The target is coenzyme PQQ synthesis protein D (PqqD) from Micrococcaceae.

Target sequence: MRKNTTRTVEAGDVFQPSPKITFNVDDDGVTVFDARGGTYWRGNATAADVMAAIEQNLQVGDVVDKISESYGVDPHRVRRDVHALIGELQQSGIIRRVSL

Starting antibody Fv, numbered sequentially along each chain: VH: DVQLQESGPSLVKPSQTLSLTCSVTGDFSISIMWSWIRKFPGNRLEYMGYVLGKEEKDYNPSLKSRISITRDTSKNQYYLDLNSVTTEDTATYYCANTGRGYWGQGTLVTVSA VL: DIVLTQSPATLSVTPGNSVSLSCRASQSVGAYLHWYQQKSHESPRLLIKFAKTLQSGIPSRFSGSGSGTDFTLSINSVETEDFGMYFCQQVYDSPWTFGGGTKLEIK

Folding the sequences together gives this model.
Amino acid sequence: MRKNTTRTVEAGDVFQPSPKITFNVDDDGVTVFDARGGTYWRGNATAADVMAAIEQNLQVGDVVDKISESYGVDPHRVRRDVHALIGELQQSGIIRRVSL
Amino acid sequence: DVQLQESGPSLVKPSQTLSLTCSVTGDFSISIMWSWIRKFPGNRLEYMGYVLGKEEKDYNPSLKSRISITRDTSKNQYYLDLNSVTTEDTATYYCANTGRGYWGQGTLVTVSA
Amino acid sequence: DIVLTQSPATLSVTPGNSVSLSCRASQSVGAYLHWYQQKSHESPRLLIKFAKTLQSGIPSRFSGSGSGTDFTLSINSVETEDFGMYFCQQVYDSPWTFGGGTKLEIK
């Protein structure tokens, strides 16, 4: 699959789960799977929280702040990891950027 | 909807401690980051610091030896203490969550003998 | 500290004309930059979040652009209610810092 129009994850971006994605949260994190292609992805508790925030239509910068608040860690310390995770989820087809 | 209200003295003498309270009301999570910002005469804004969660605090290095920001979650109140004030601490003080657009009305504190 | 330099310091404009206000960061802040308006005797009002996102209740004549180090707040067809101070703020690294402000005043 060609990686078209994938641009750097920016603070103002909004993402949503891709339409055919199913995910389940358990004690240790989140399991994600694309029913159409059987794609499998496993994330930890932080990934589960990020997915929940994405479902709320938060901007990436607000996802960073929410994670920061949930874990009591300065937003600048968690920013890189949250941006990287969102980028990974986008590249895996689990989430997609909301068009204007 | 969230409302912020600063309260405390409007006049403080040099060398004393400036103490302000931010009272927060409305529908919000109490784990939100809350900041103190001040505006000097001449319209310069200075970020003073914040409290986040139970234990995380960040202070502007220029104030680090004099500032304390604390919270009482049972009262939804946040406190600013600024020690050893001088006339250069005269400013309008705001409590805020700037990224969410929540600002108090501000309270002018004058430091004067 | 990340220094935000706003220019011009004062901008005189006749209502109906358009203006652009500049904010330059001393290092990249990505899109972690906000714009505020502050009128006399009022608290700052969030206009633009994350460089470009217009906040609810803010007139569409306001817009933001830029990323990294160079940011612009644009006001198309300035109205008399728009006069006042405008500040940018970076929320990328501690300590969070504000620009020195631009005063928008009637010509």

Nothing here has been measured: the structures and all changes in binding are a model's predictions.

## Trial 1: heavy 31, light 32 and 52

Heavy S31Y + light Y32T + light K52Y comes out far behind the starting design in the prediction. The variant has no reliable pose, so we can only reason from what it gives up. Light Y32, in CDR-L1, lies against target A11, G61, R79 and H83 and hydrogen-bonds to H83, a span that threonine is probably too short to cover. Heavy S31 only grazes target E69, and light K52 has no steady partner. That makes Y32T the likeliest cause, though the three substitutions are not separated.

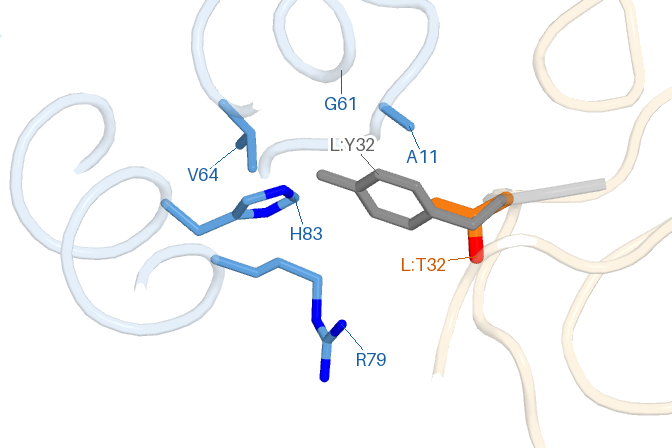
Light Y32T, laid onto the parent's pose near target A11, G61, R79 and H83, with the old side chain gray, the new one orange and target residues blue. Dashes in these pictures mark polar contacts in a single prediction; the discussion ignores those that don't recur across predictions.

## Trial 2: heavy 32 and 50, light 92

With heavy I32R + heavy Y50M + light Y92D, computed binding drops sharply, again without a trustworthy pose. In the parent, heavy I32 rests on target E69, heavy Y50 hydrogen-bonds to target D74, and light Y92 meets target R79 through both packing and a backbone hydrogen bond. Arginine near E69 and aspartate near R79 look complementary on paper, but any gain apparently fails to make up for disturbing three contacts together.

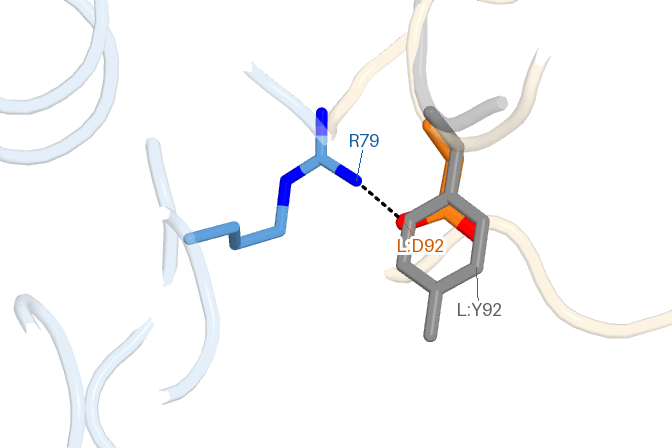
Light Y92D beside target R79.

## Trial 3: heavy 32, 54 and 56

Heavy I32N + K54D + E56L is a better predicted binder and becomes the parent. Heavy E56, in CDR-H2, had held its carboxylate close to that of target D74. Leucine removes the like charge and packs on both V73 and D74, in the loop between two target helices. This is the most plausible source of the gain, since heavy N32 touches target E69 less than isoleucine did and heavy 54 has no steady contact before or after. All three are carried forward.

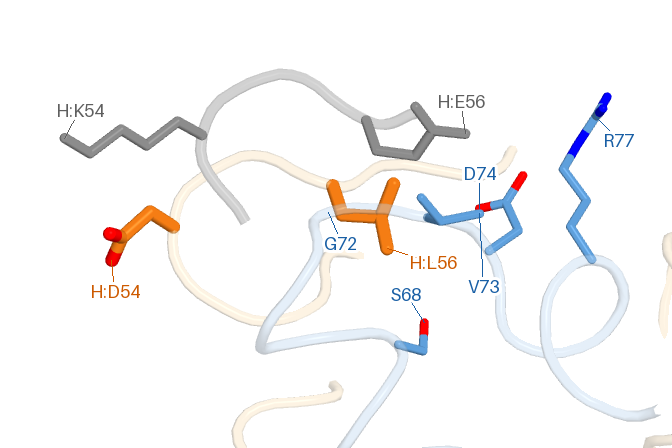
Heavy E56L and K54D with target G72, V73, D74 and R77.

## Trial 4: light 32

Light Y32L sends computed binding far down. With no dependable pose to inspect, the evidence is the tyrosine's contacts with target A11, G61, R79 and H83. Leucine is hydrophobic but has neither the flat ring nor the hydroxyl that can bond to H83, so a merely greasy side chain seems insufficient.

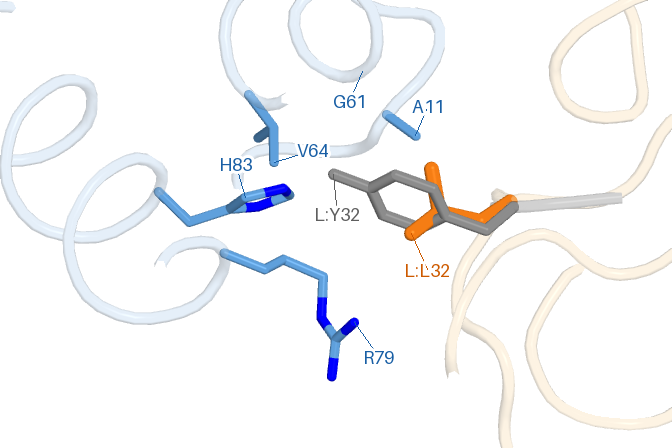
Light Y32L, laid onto the parent's pose among target A11, G61, V64, R79 and H83.

## Trial 5: light 50

Light F50M is a much poorer predicted binder, and the model cannot place it with confidence. The parent's phenylalanine, in CDR-L2, covers target A11, G12, Q59, G61 and D62. Alanine and glycines leave backbone exposed, which suits a rigid, flat ring. A narrow, flexible methionine probably covers that surface less well.

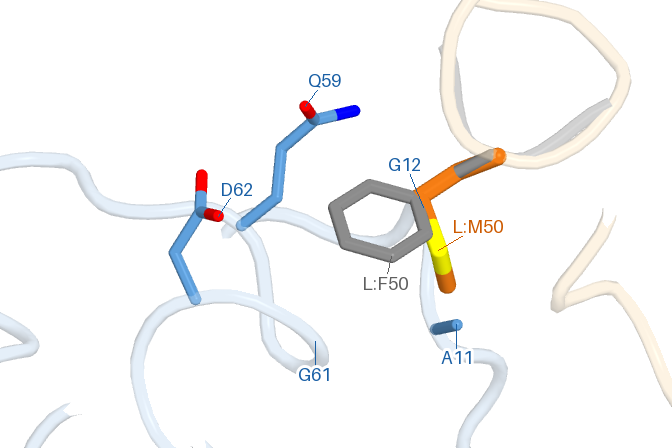
Light F50M, laid onto the parent's pose against target A11, G12, Q59, G61 and D62.

## Trial 6: heavy 52 and 58, light 50

The prediction puts heavy L52G + heavy D58Q + light F50R well behind the parent, with no settled pose. D58Q removes a negative charge near target D74, which ought to help. However, glycine gives up heavy L52's packing on target E69, and arginine replaces the light 50 ring. Losing that ring could be enough, as it was with methionine, even with acidic target D62 nearby.

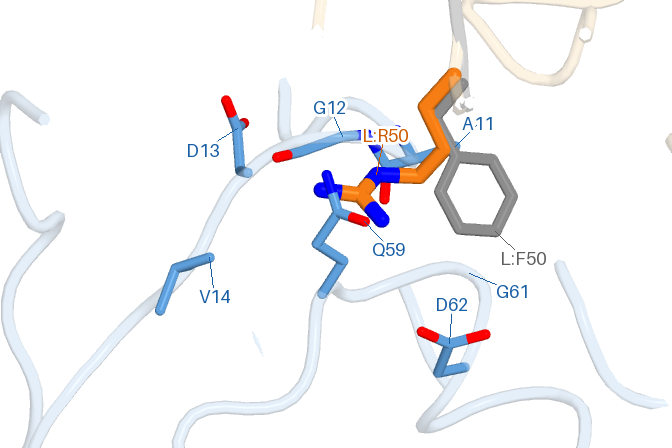
Light F50R, laid onto the parent's pose near target A11, G12, Q59, G61 and D62.

## Trial 7: heavy 32, 54 and 56

Computed binding falls steeply for heavy N32V + D54E + L56E. This variant does keep a pose. Heavy V32 only brushes target E69, as asparagine did, and heavy 54 still has no steady partner. Heavy E56 forms a salt bridge with target R77, but loses the packing on V73 and sits close to D74's charge again.

Elsewhere, heavy R100 gains a salt bridge with target E69 and light W96 packs on target P75, while light F50 loses target G12. The new contacts do not rescue the design. Repulsion at D74 is a reasonable suspect, though not an isolated one.

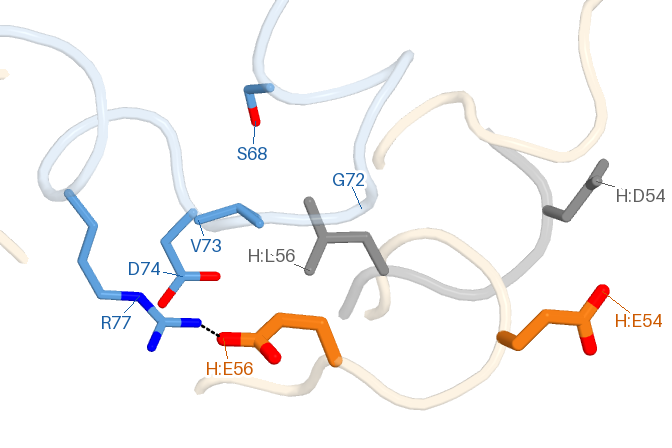
Heavy L56E and D54E with target G72, V73, D74 and R77.

## Trial 8: heavy 33 and 56, light 31

Heavy M33F + heavy L56E + light A31S also trails by a wide margin in the prediction, and its pose is uncertain. Glutamate again replaces the leucine on target V73 and D74. Phenylalanine may crowd target P75, where heavy M33 packs, and serine adds polarity where light A31 touches target A11. Any of these could contribute.

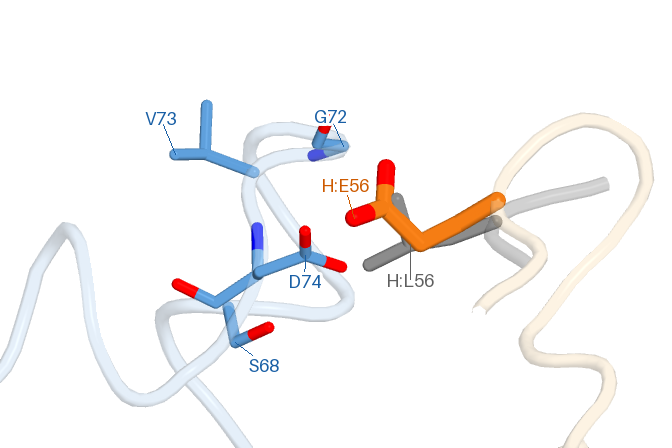
Heavy L56E, laid onto the parent's pose by target G72, V73 and D74.

## Trial 9: heavy 52

On its own, heavy L52H makes a far poorer predicted binder. The leucine packs on target E69, near the end of a helix, and the histidine variant has no reliable pose. Histidine could in principle bond to a glutamate, but this spot seems to suit an aliphatic side chain better than a polar ring.

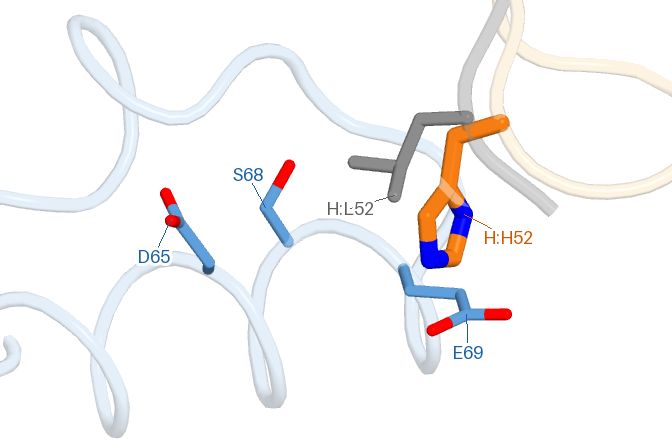
Heavy L52H, laid onto the parent's pose near target D65, S68 and E69.

## Trial 10: heavy 56 and 58, light 31

For heavy L56T + heavy D58P + light A31V, computed binding goes down heavily and no convincing pose emerges. Threonine offers less nonpolar surface to target V73 and D74. Proline removes the charge near D74 but may distort the CDR-H2 backbone, and valine may be too bulky against target A11. Their effects cannot be told apart.

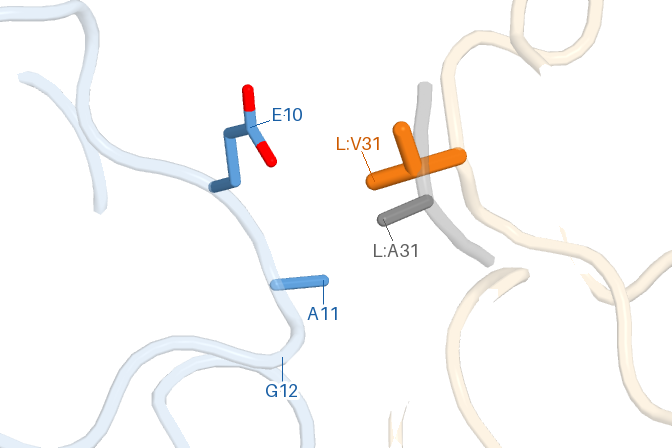
Light A31V beside target E10, A11 and G12.

## Trial 11: light 32

Light Y32F lands far behind the parent in the prediction, with no secure pose. Phenylalanine keeps the ring that lay on target A11, G61, R79 and H83 and lacks only the hydroxyl. That points to the hydrogen bond with H83 as important, and fits the results with leucine and threonine, neither of which can put a hydroxyl at that distance.

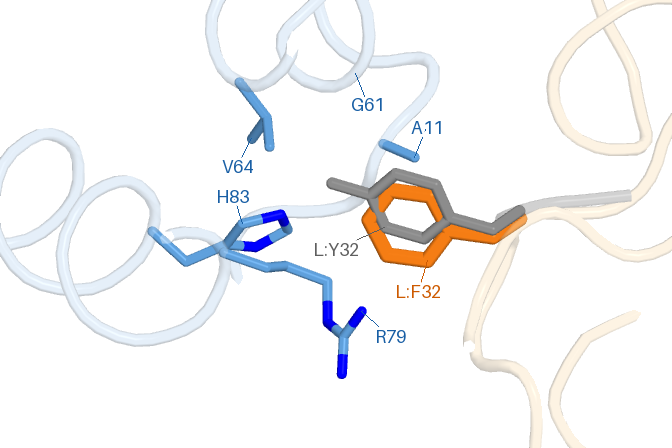
Light Y32F, laid onto the parent's pose among target A11, G61, V64, R79 and H83.

## Trial 12: heavy 55

Computed binding goes up with heavy E55K, which is carried into the parent. The contacts do not explain this: neither side chain steadily touches the target, and heavy Y50 even loses its hydrogen bond to target D74. Making CDR-H2 less negative may help at longer range, near acidic target E69 and D74.

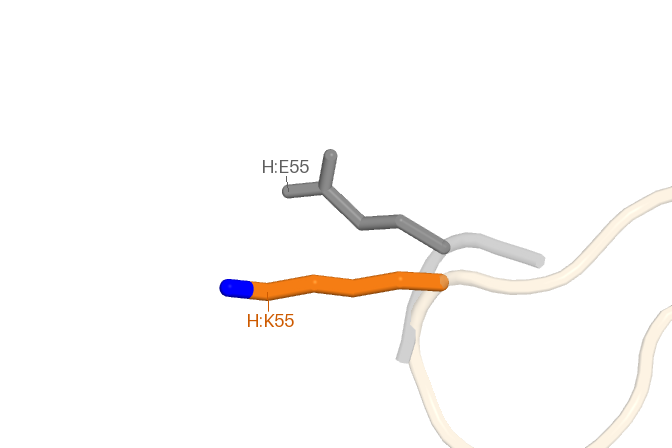
Heavy E55K, with no target residue close enough to be drawn.

## Trial 13: heavy 50 and 56, light 50

Heavy Y50F + heavy L56F + light F50W comes out ahead in the prediction and becomes the parent. Light W50 keeps the packing on target A11, G12, Q59, G61 and D62 and adds a hydrogen bond to D62, which the indole NH can donate. Heavy F50 packs on target P75, which the tyrosine by now only grazed. Heavy F56 covers target D74 and P75, where leucine covered G72, V73 and D74. Two rings thus meet the proline, a commonly favorable pairing.

Their neighbors adjust. Heavy L52 and K55 pack on target G72 and heavy M33 on target E69, while heavy L52's packing and heavy N32's hydrogen bond with E69 disappear. This trial alone cannot divide the credit.

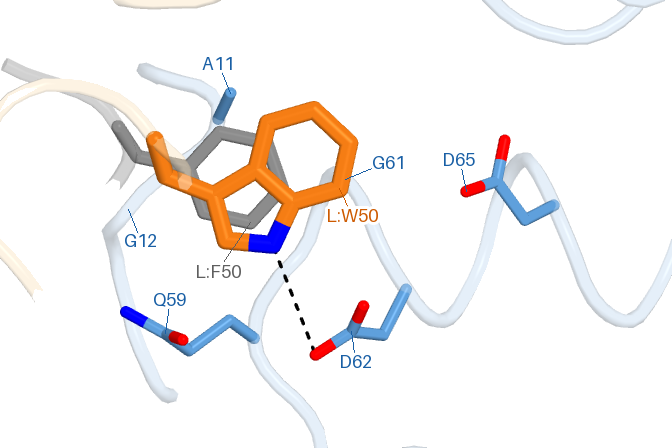
Light F50W with target A11, G12, Q59, G61, D62 and D65.

## Trial 14: light 50

Reverting with light W50F gives a much poorer predicted binder. Phenylalanine packs on the same target residues, but the hydrogen bond to target D62 is gone. This isolates the tryptophan as a major contributor in this parent, probably through that bond and perhaps through its broader ring.

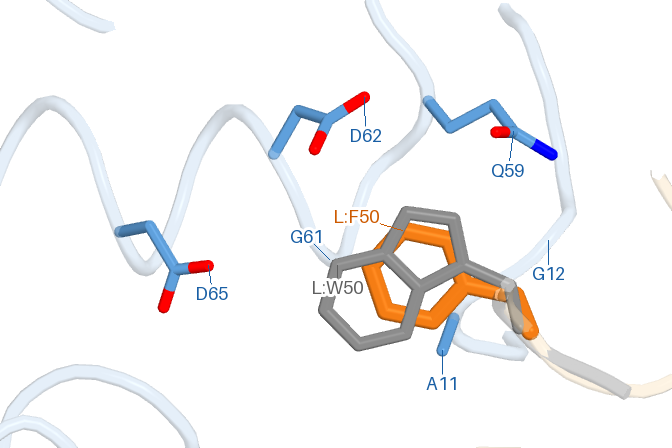
Light W50F with target A11, G12, Q59, G61, D62 and D65.

## Trial 15: heavy 50 and 52, light 93

Heavy F50E + heavy L52I + light D93N leaves computed binding about level, so the parent stays. Heavy E50 scarcely reaches target P75, but heavy I52 packs there while keeping target G72. Light N93 trades a salt bridge with target R79 for a hydrogen bond to target H76. Heavy K55 loses its packing on G72, and light W96 its bond to H76. Gains and losses may cancel, but neither the heavy 50 ring nor the light 93 charge appears indispensable.

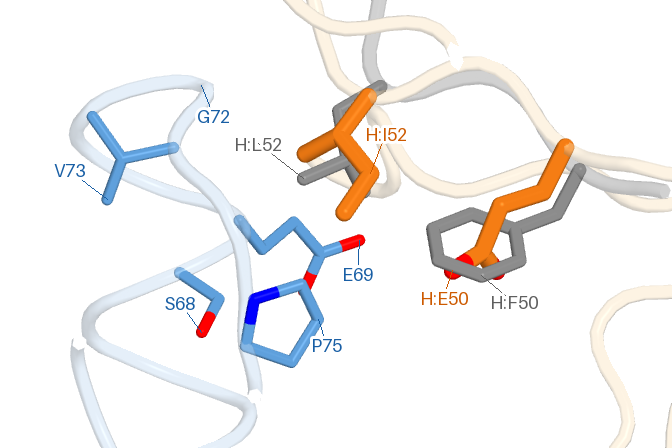
Heavy L52I and F50E with target E69, G72, V73 and P75.

## The resulting design

The best design is the one from trial 13, carrying heavy I32N + Y50F + K54D + E55K + E56F and light F50W. It is a far better predicted binder than the start, and its interface is modelled with confidence.

Final sequence: VH: DVQLQESGPSLVKPSQTLSLTCSVTGDFSISNMWSWIRKFPGNRLEYMGFVLGDKFKDYNPSLKSRISITRDTSKNQYYLDLNSVTTEDTATYYCANTGRGYWGQGTLVTVSA VL: DIVLTQSPATLSVTPGNSVSLSCRASQSVGAYLHWYQQKSHESPRLLIKWAKTLQSGIPSRFSGSGSGTDFTLSINSVETEDFGMYFCQQVYDSPWTFGGGTKLEIK

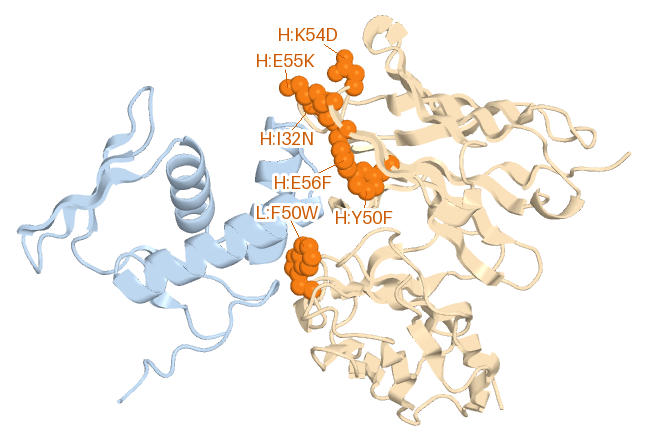
The whole final complex, with the target pale blue, the binder pale orange and the side chains that differ from the start as orange spheres.

## What the predictions favor

The clearest preferences are for two light-chain aromatics that both pack and hydrogen-bond: tyrosine at light 32, reaching target H83, and tryptophan at light 50, covering the patch around target G12 and G61 and bonding to D62. Around them, light K49 pairs with target D62, light T53 with Q59, and light Y92 and D93 with R79, while light S94 and W96 bond to target H76. Heavy R100 and M33 engage target E69. These supporting residues were never changed singly, so their importance is less certain.

Along target G72 to P75, the predictions favor a largely nonpolar CDR-H2, with leucine or perhaps isoleucine at heavy 52, phenylalanine or leucine at heavy 56, and lysine rather than glutamate at heavy 55. They argue against histidine at heavy 52 and, less directly, against an acid at heavy 56 beside target D74. Above all, they disfavor stripping the ring or the hydrogen-bonding group from light 32 or light 50.